The target was a polyketide cyclase / dehydrase and lipid transport protein from Actinomycetes.

Target sequence: MSLVCCKDGSLLGTAETIADVPFDRVRALLTSAGAPTLLGVSGRTTGLTIGVEPEQSMLWVHGGYWYQGEDLFIAQGPHDSDRTQVVYRIRNISGQPDLLIRLWQRSILKGQQHQLEQYAAELAQRL

Starting nanobody, numbered sequentially along the chain: QVQLQESGGGLVQPGGSLRLSCAASGRTISDYDMSWFRQAPGKEREFVAVASRGSIFTFYADSVQGRFTVSRDDAKNTVYLQMNSLKPEDTAVYYCAIEVPVPFLFSVFYWGQGTQVTVSS

Computed backbone of the complex, before any changes:
Amino acid sequence: MSLVCCKDGSLLGTAETIADVPFDRVRALLTSAGAPTLLGVSGRTTGLTIGVEPEQSMLWVHGGYWYQGEDLFIAQGPHDSDRTQVVYRIRNISGQPDLLIRLWQRSILKGQQHQLEQYAAELAQRL
Amino acid sequence: QVQLQESGGGLVQPGGSLRLSCAASGRTISDYDMSWFRQAPGKEREFVAVASRGSIFTFYADSVQGRFTVSRDDAKNTVYLQMNSLKPEDTAVYYCAIEVPVPFLFSVFYWGQGTQVTVSS
């Protein structure tokens, strides 16, 4: 189990979509050193803190002073499904009031559904 | 690509003051929140202060509230951290950071190389 703990922050936003990627492939990455590749480019660009909660099929990231991003991967469909549901949640870990963060980071928070859909398409091409 | 260069660190006695500077190049900082973080030996990097874009607000970690002041001069593409009433526990490498939005992560932080601050009697 991880020594790094998810922070218990209030929910600022959520999005969900379906990726044309088999869940078994996603789970294999989540349980390996390759888990950051599920984020695409973020694991290499800066000093982001990244963690995995394998029992929840979740990957999380701490970005700067204010947010925890969580990617939950859920098997989609019946036996032999080739698809994975991706649920994204963003939590306030800044110690500042949610209202202030929602106002200040409004443009980032507003774009999450579209960005998750782009991510799912890219993931399907990559995996 | 953005590059951040911190300066102004050094050795100071408890109760003393230092002013750190962070010069940015490759990107104009006016549209971005600018932050200071610090990392003491054997510890995780921790948030110190943020100066919002447009100079609308500042936030500080509880441990530095009332002693540190962050400011920015967008015309000079530079961010400052005025540190007063310094304590030994403020000893750390101080990093400047720029928050740049990217897909999937809300934002990515680009870090400077850091400047050492040592508070010792």

All structures and binding outcomes described here were computed, not measured.

We begin with F59S/E99H. In the starting nanobody, our first template, F59 of CDR2 rested against target Y65, Q96 and L100, while E99 of CDR3 hydrogen-bonded to target W66. In silico, this candidate's affinity declined relative to the template. No reliable bound structure emerged, so there were no new contacts to read, and either change could have been responsible.

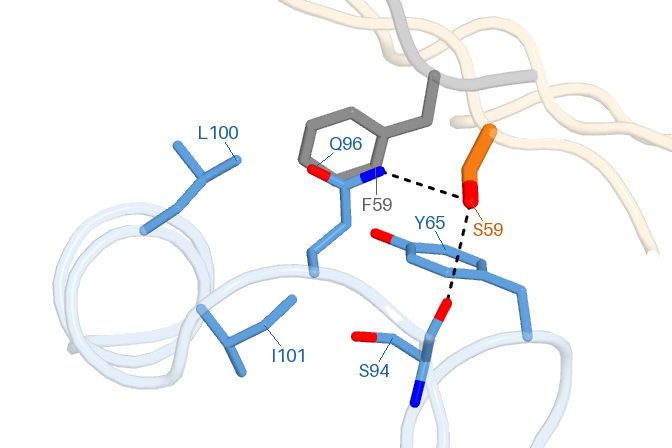
F59S beside target Y65, Q96 and L100, with the old side chain in gray, the new one in orange and target residues in blue. The close-ups each come from a single predicted structure, whose polar contacts are dashed; some don't hold up in repeat predictions, and the text doesn't count them.

Next came F106T, at a CDR3 ring that leaned on target Y67 and Y88. In terms of predicted binding, it was neither a gain nor a loss. The threonine touched target W66, Y67, I90 and I108 and hydrogen-bonded to Y88, which, with some new contacts from its loop neighbours, may have made up for the ring.

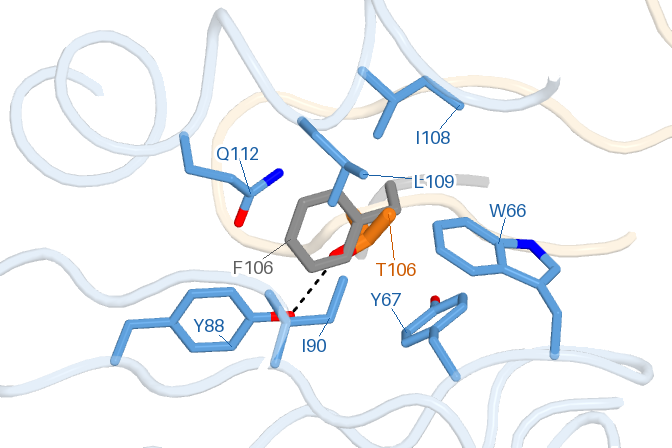
F106T among target W66, Y67, Y88, I90 and I108.

P103I replaced a CDR3 proline that only grazed target Q115. Compared with the template, it was predicted to preserve affinity. The isoleucine merely brushed target Q115 and Q118, so its hydrophobic bulk apparently found little to cover.

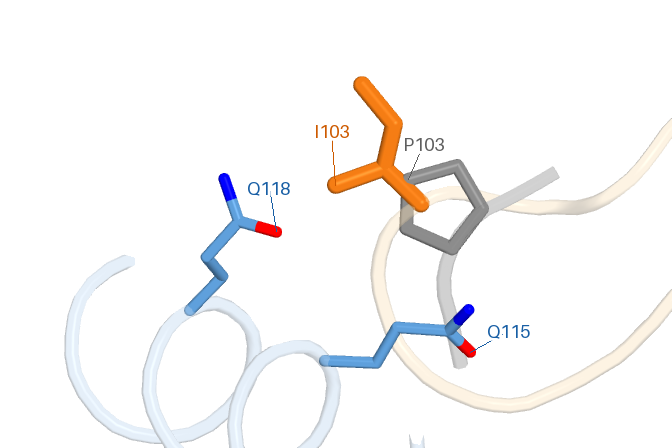
P103I near target Q115 and Q118.

F106T/V108T again removed the ring beside target Y67 and Y88, along with a valine that sat against target T46. Modelled binding strength seemed level with the template. Binder T106 repeated its earlier contacts, while T108 just skimmed target T45 and L48. The valine's packing was probably a minor contribution.

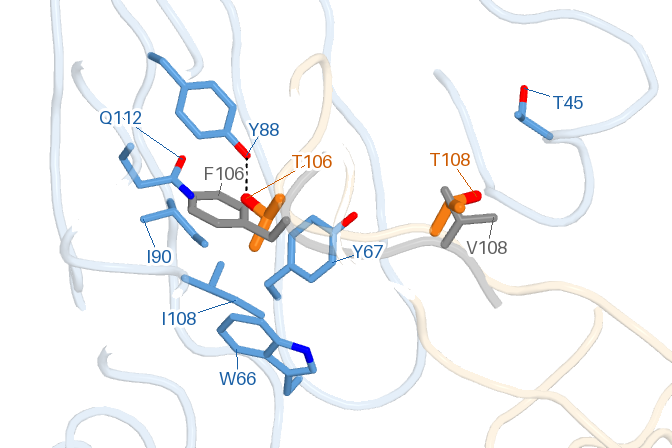
F106T/V108T with target T45, W66, Y67 and Y88.

E99A took away the carboxylate that bonded to target W66. Following this change, the target was expected to be bound less well than by the template. The complex could not be modelled with confidence. Since this was the sole change, it suggested that the glutamate mattered, perhaps as an acceptor for the tryptophan's indole NH.

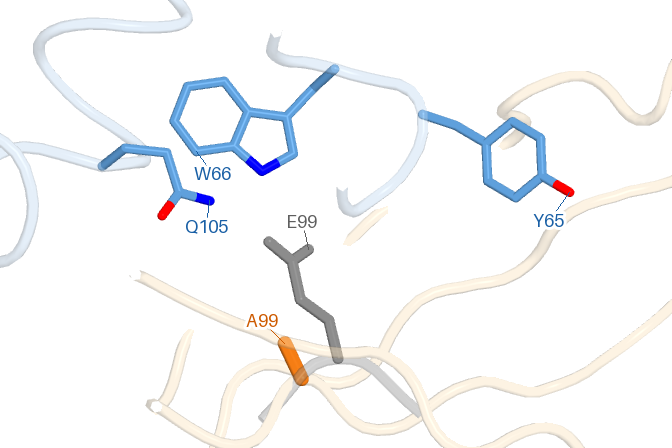
E99A near target Y65, W66 and Q105.

With F106S we returned to the ring that lay on target Y67 and Y88. Computed affinity was on par with the template. Serine stayed against target Y67 and hydrogen-bonded to Y88, and binder F104 picked up target L39. Once more, a small hydroxyl side chain appeared a fair trade for aromatic packing.

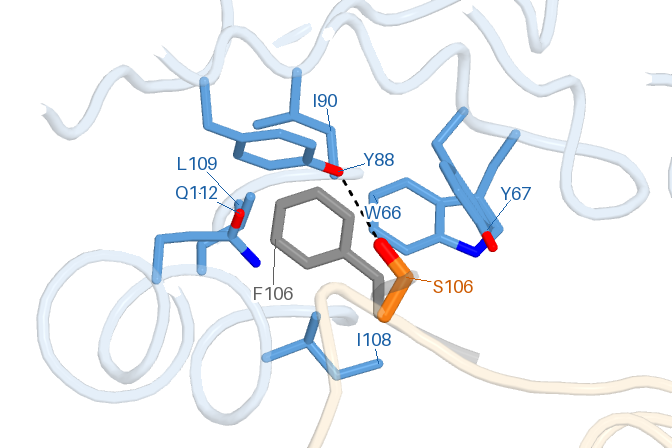
F106S with target W66, Y67 and Y88.

I56S/F104S changed two hydrophobic residues: I56 in CDR2, which touched target W104, and the binder's own F104, which touched target Q115 and Y119. For predicted binding, this was neither a step forward nor a step back. Binder S56 found no lasting partner, and S104 hydrogen-bonded to the backbone of target L39. That bond may have offset some lost packing, though the two changes were not separated.

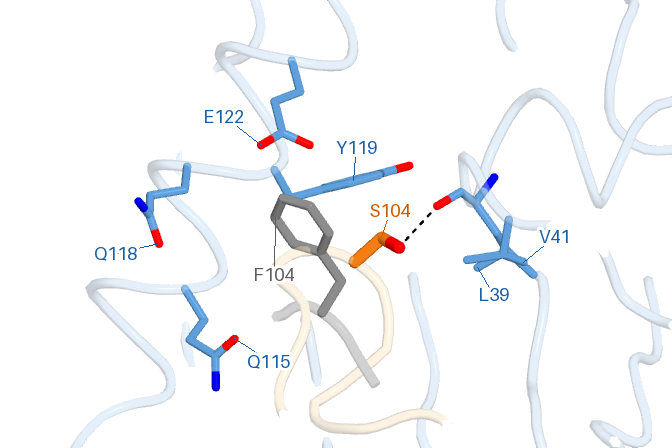
F104S near target L39, Q115 and Y119.

F106N put an amide in place of the ring against target Y67 and Y88. It was predicted to maintain the template's affinity. The asparagine met target Y67, Y88, I90 and I108 and hydrogen-bonded to Y88 and Q112, while binder F59 lost touch with target L100. The position evidently tolerated several chemistries, and the starting sequence remained the template.

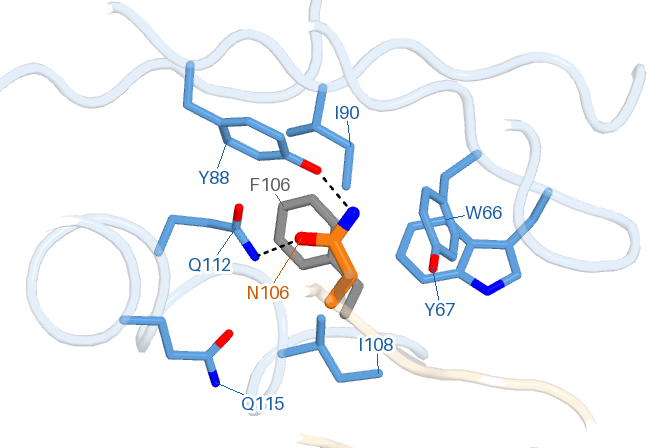
F106N among target Y67, Y88, I90, I108 and Q112.

F104Y added a hydroxyl to the ring lying against target Q115 and Y119. Predicted binding strength seemed higher than for the template. The tyrosine lay along target Q118, Y119 and E122, and a ring with a polar tip plausibly suited that partly polar surface, although no new hydrogen bond appeared. This candidate became the template.

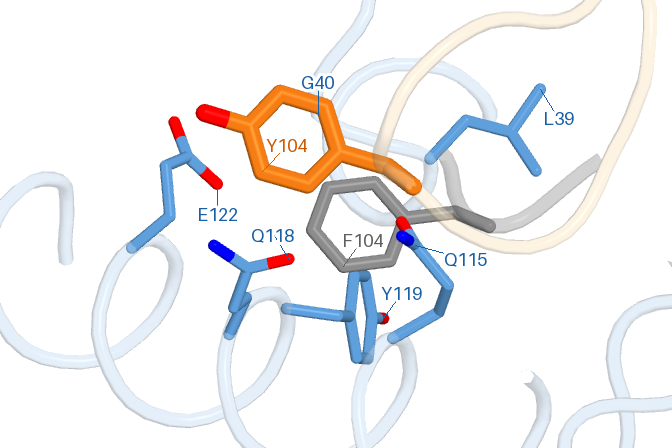
F104Y beside target Q115, Q118, Y119 and E122.

E99M/Y104F replaced the glutamate bonded to target W66 and the tyrosine resting on target Q118, Y119 and E122. After these changes, the target was expected to be held more weakly than by the template. There was no trustworthy bound arrangement to inspect. Undoing the tyrosine probably cost something, and methionine would be a poor substitute for a hydrogen-bonding carboxylate, but the shares were unknown.

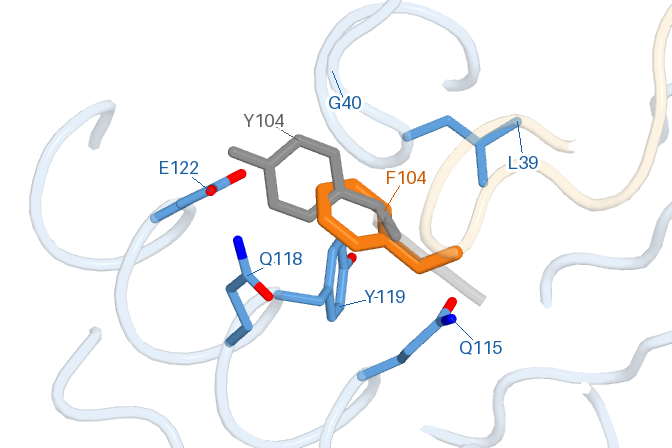
Y104F beside target Q118, Y119 and E122.

E99F offered target W66 an aromatic ring in place of its hydrogen-bond partner. In silico, affinity fell relative to the template. The nanobody could not be placed with any certainty. With both alanine and phenylalanine faring poorly, the missing polar group looked a likelier cause than size alone.

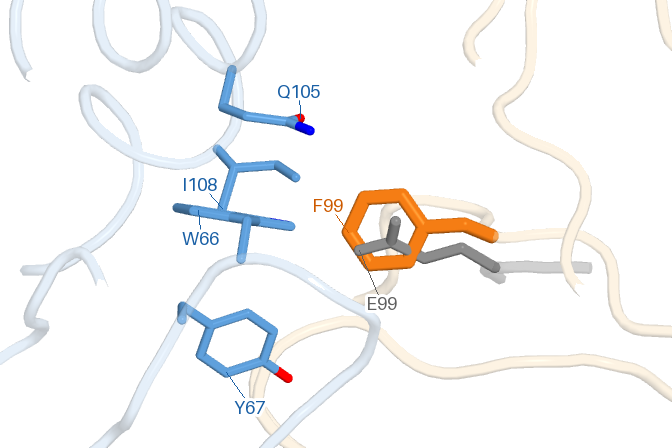
E99F near target W66, Y67, Q105 and I108.

S52Y enlarged a CDR2 serine that, in this template, made only glancing contact with target W104. In terms of predicted binding, it was a step backward. No dependable structure was available to explain why, though a tyrosine may simply have been too big for the space beside the tryptophan.

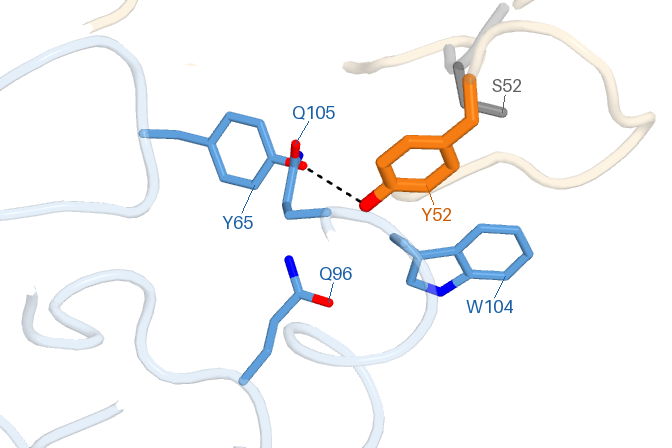
S52Y near target Y65, Q96 and W104.

L105R/F106G altered two neighbours in CDR3. Binder L105 had nestled against target Y88, Q115, L116 and Y119, its backbone bonded to Y88, and F106 now rested on target L39 and Y67. Compared with the template, the pair was predicted to enhance affinity greatly. The arginine lay against target L39 and V61, formed a salt bridge with D71 and bonded through its backbone to Y67, while the glycine hardly touched the target. Elsewhere, binder F47 gained packing on target W104 as binder D33 lost it, binder R53 bonded to target S107, and binder P101 reached target I108. The new charge pair was a plausible cause, perhaps with glycine letting the loop rearrange, but neither change was tried alone. Both went into the template.

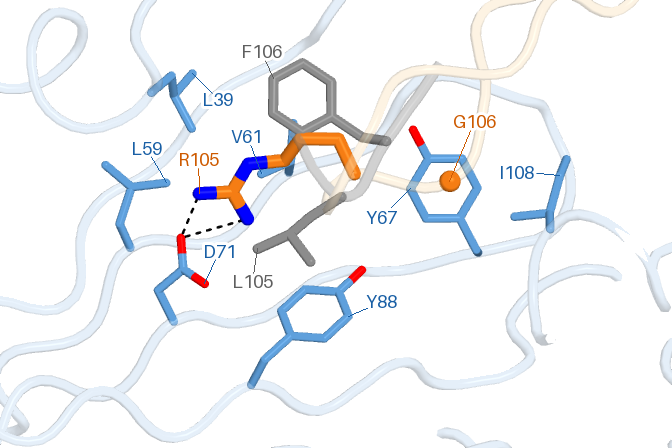
L105R/F106G among target L39, V61, Y67, D71 and Y88.

F59M/E99D changed a ring that by now covered target L100, L103 and W104, and a glutamate that bonded to both target W66 and Q105. Modelled binding strength seemed lower than for the template. The methionine lost target L103, and the aspartate kept only the bond to target Q105. New packing elsewhere, including binder F37 and F109 on target W104, did not make up the difference. The acid's shorter reach, the missing ring, or both could have been to blame.

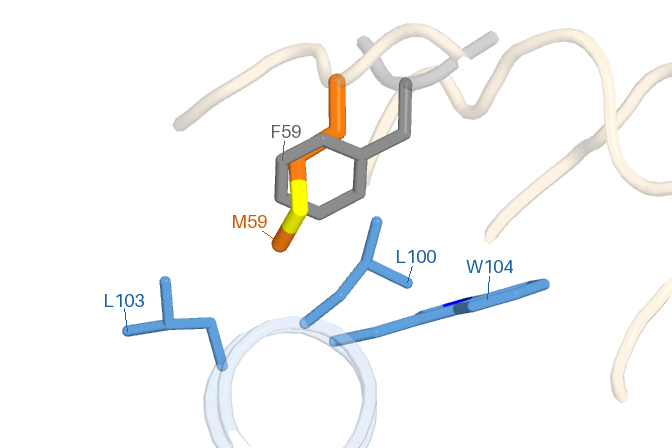
F59M against target L100, L103 and W104.

S107T added a methyl group to a binder serine that hydrogen-bonded to target W66 and, through its backbone, to target G64 and Y67. Following this change, the target was predicted to be bound less tightly than by the template. The threonine kept those bonds and even touched target I108. However, binder Y104 lost its backbone bond to target Y88, and binder V108 and F109 came away from target T46 and W66, respectively. The branched side chain may have nudged the surrounding loop out of place.

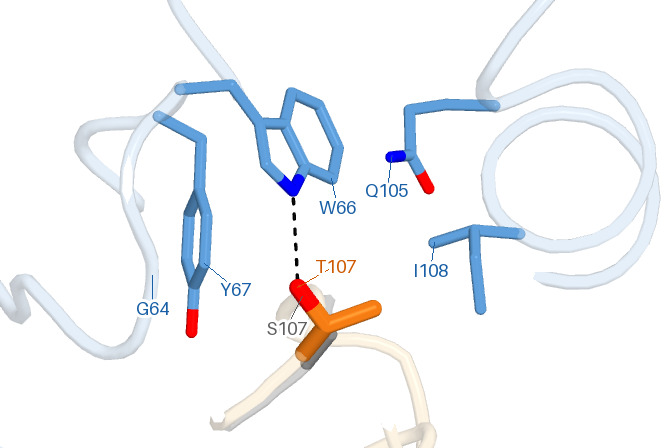
S107T with target G64, W66, Y67 and I108.

P103G removed the proline ring that still only brushed target Q115. In silico, affinity improved by a large margin over the template. Glycine itself made no more contact than proline had, but the neighbouring binder Y104 gained packing on target D71 and Q112 and a backbone bond to Q112. Backbone bonds from binder Y104, R105 and S107 to target Y88, Y67 and G64, respectively, were lost, so the contacts alone did not explain the size of the gain. Isoleucine had been neutral here, albeit in an earlier template, which hinted that glycine's backbone freedom mattered more than simply losing proline. The change was kept.

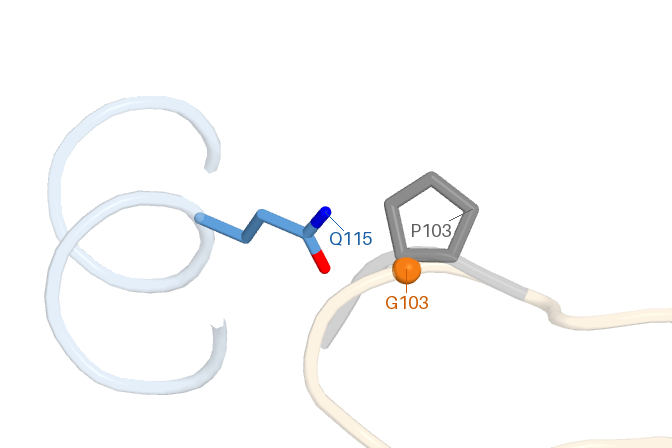
P103G near target Q115.

That made P103G/F104Y/L105R/F106G the best design overall, with a confidently modelled interface and predicted binding far better than at the start.

Final sequence: QVQLQESGGGLVQPGGSLRLSCAASGRTISDYDMSWFRQAPGKEREFVAVASRGSIFTFYADSVQGRFTVSRDDAKNTVYLQMNSLKPEDTAVYYCAIEVPVGYRGSVFYWGQGTQVTVSS

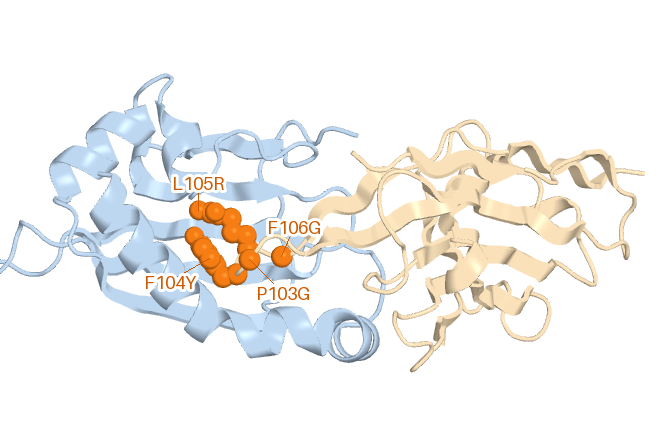
The whole final complex, with the target in pale blue, the binder in pale orange and side chains that differ from the start as orange spheres.

So what did this target want from a binder? The predictions favored an interface built largely on CDR3. They favored glutamate at 99, reaching target W66 and Q105, and serine at 107, also bonded to target W66. At 104 they preferred tyrosine, which finally hydrogen-bonded to target D71 and lay against Y88 and the helix bearing Q112, Q115, L116 and Y119. At 105 they favored arginine, paired with target D71, in a loop where glycines at 103 and 106 flanked these two large residues. Outside CDR3, the best model surrounded target W104 with binder D33, F47, V50, F57 and F59, the last also covering target L100 and L103.

The predictions argued against replacing binder E99, putting a bulky ring at 52 or adding a branch at 107. Keeping binder F59 looked prudent, although it was only ever changed together with E99. Small polar residues at binder positions 56, 106 and 108 were tolerated in the starting template, but brought no predicted gain.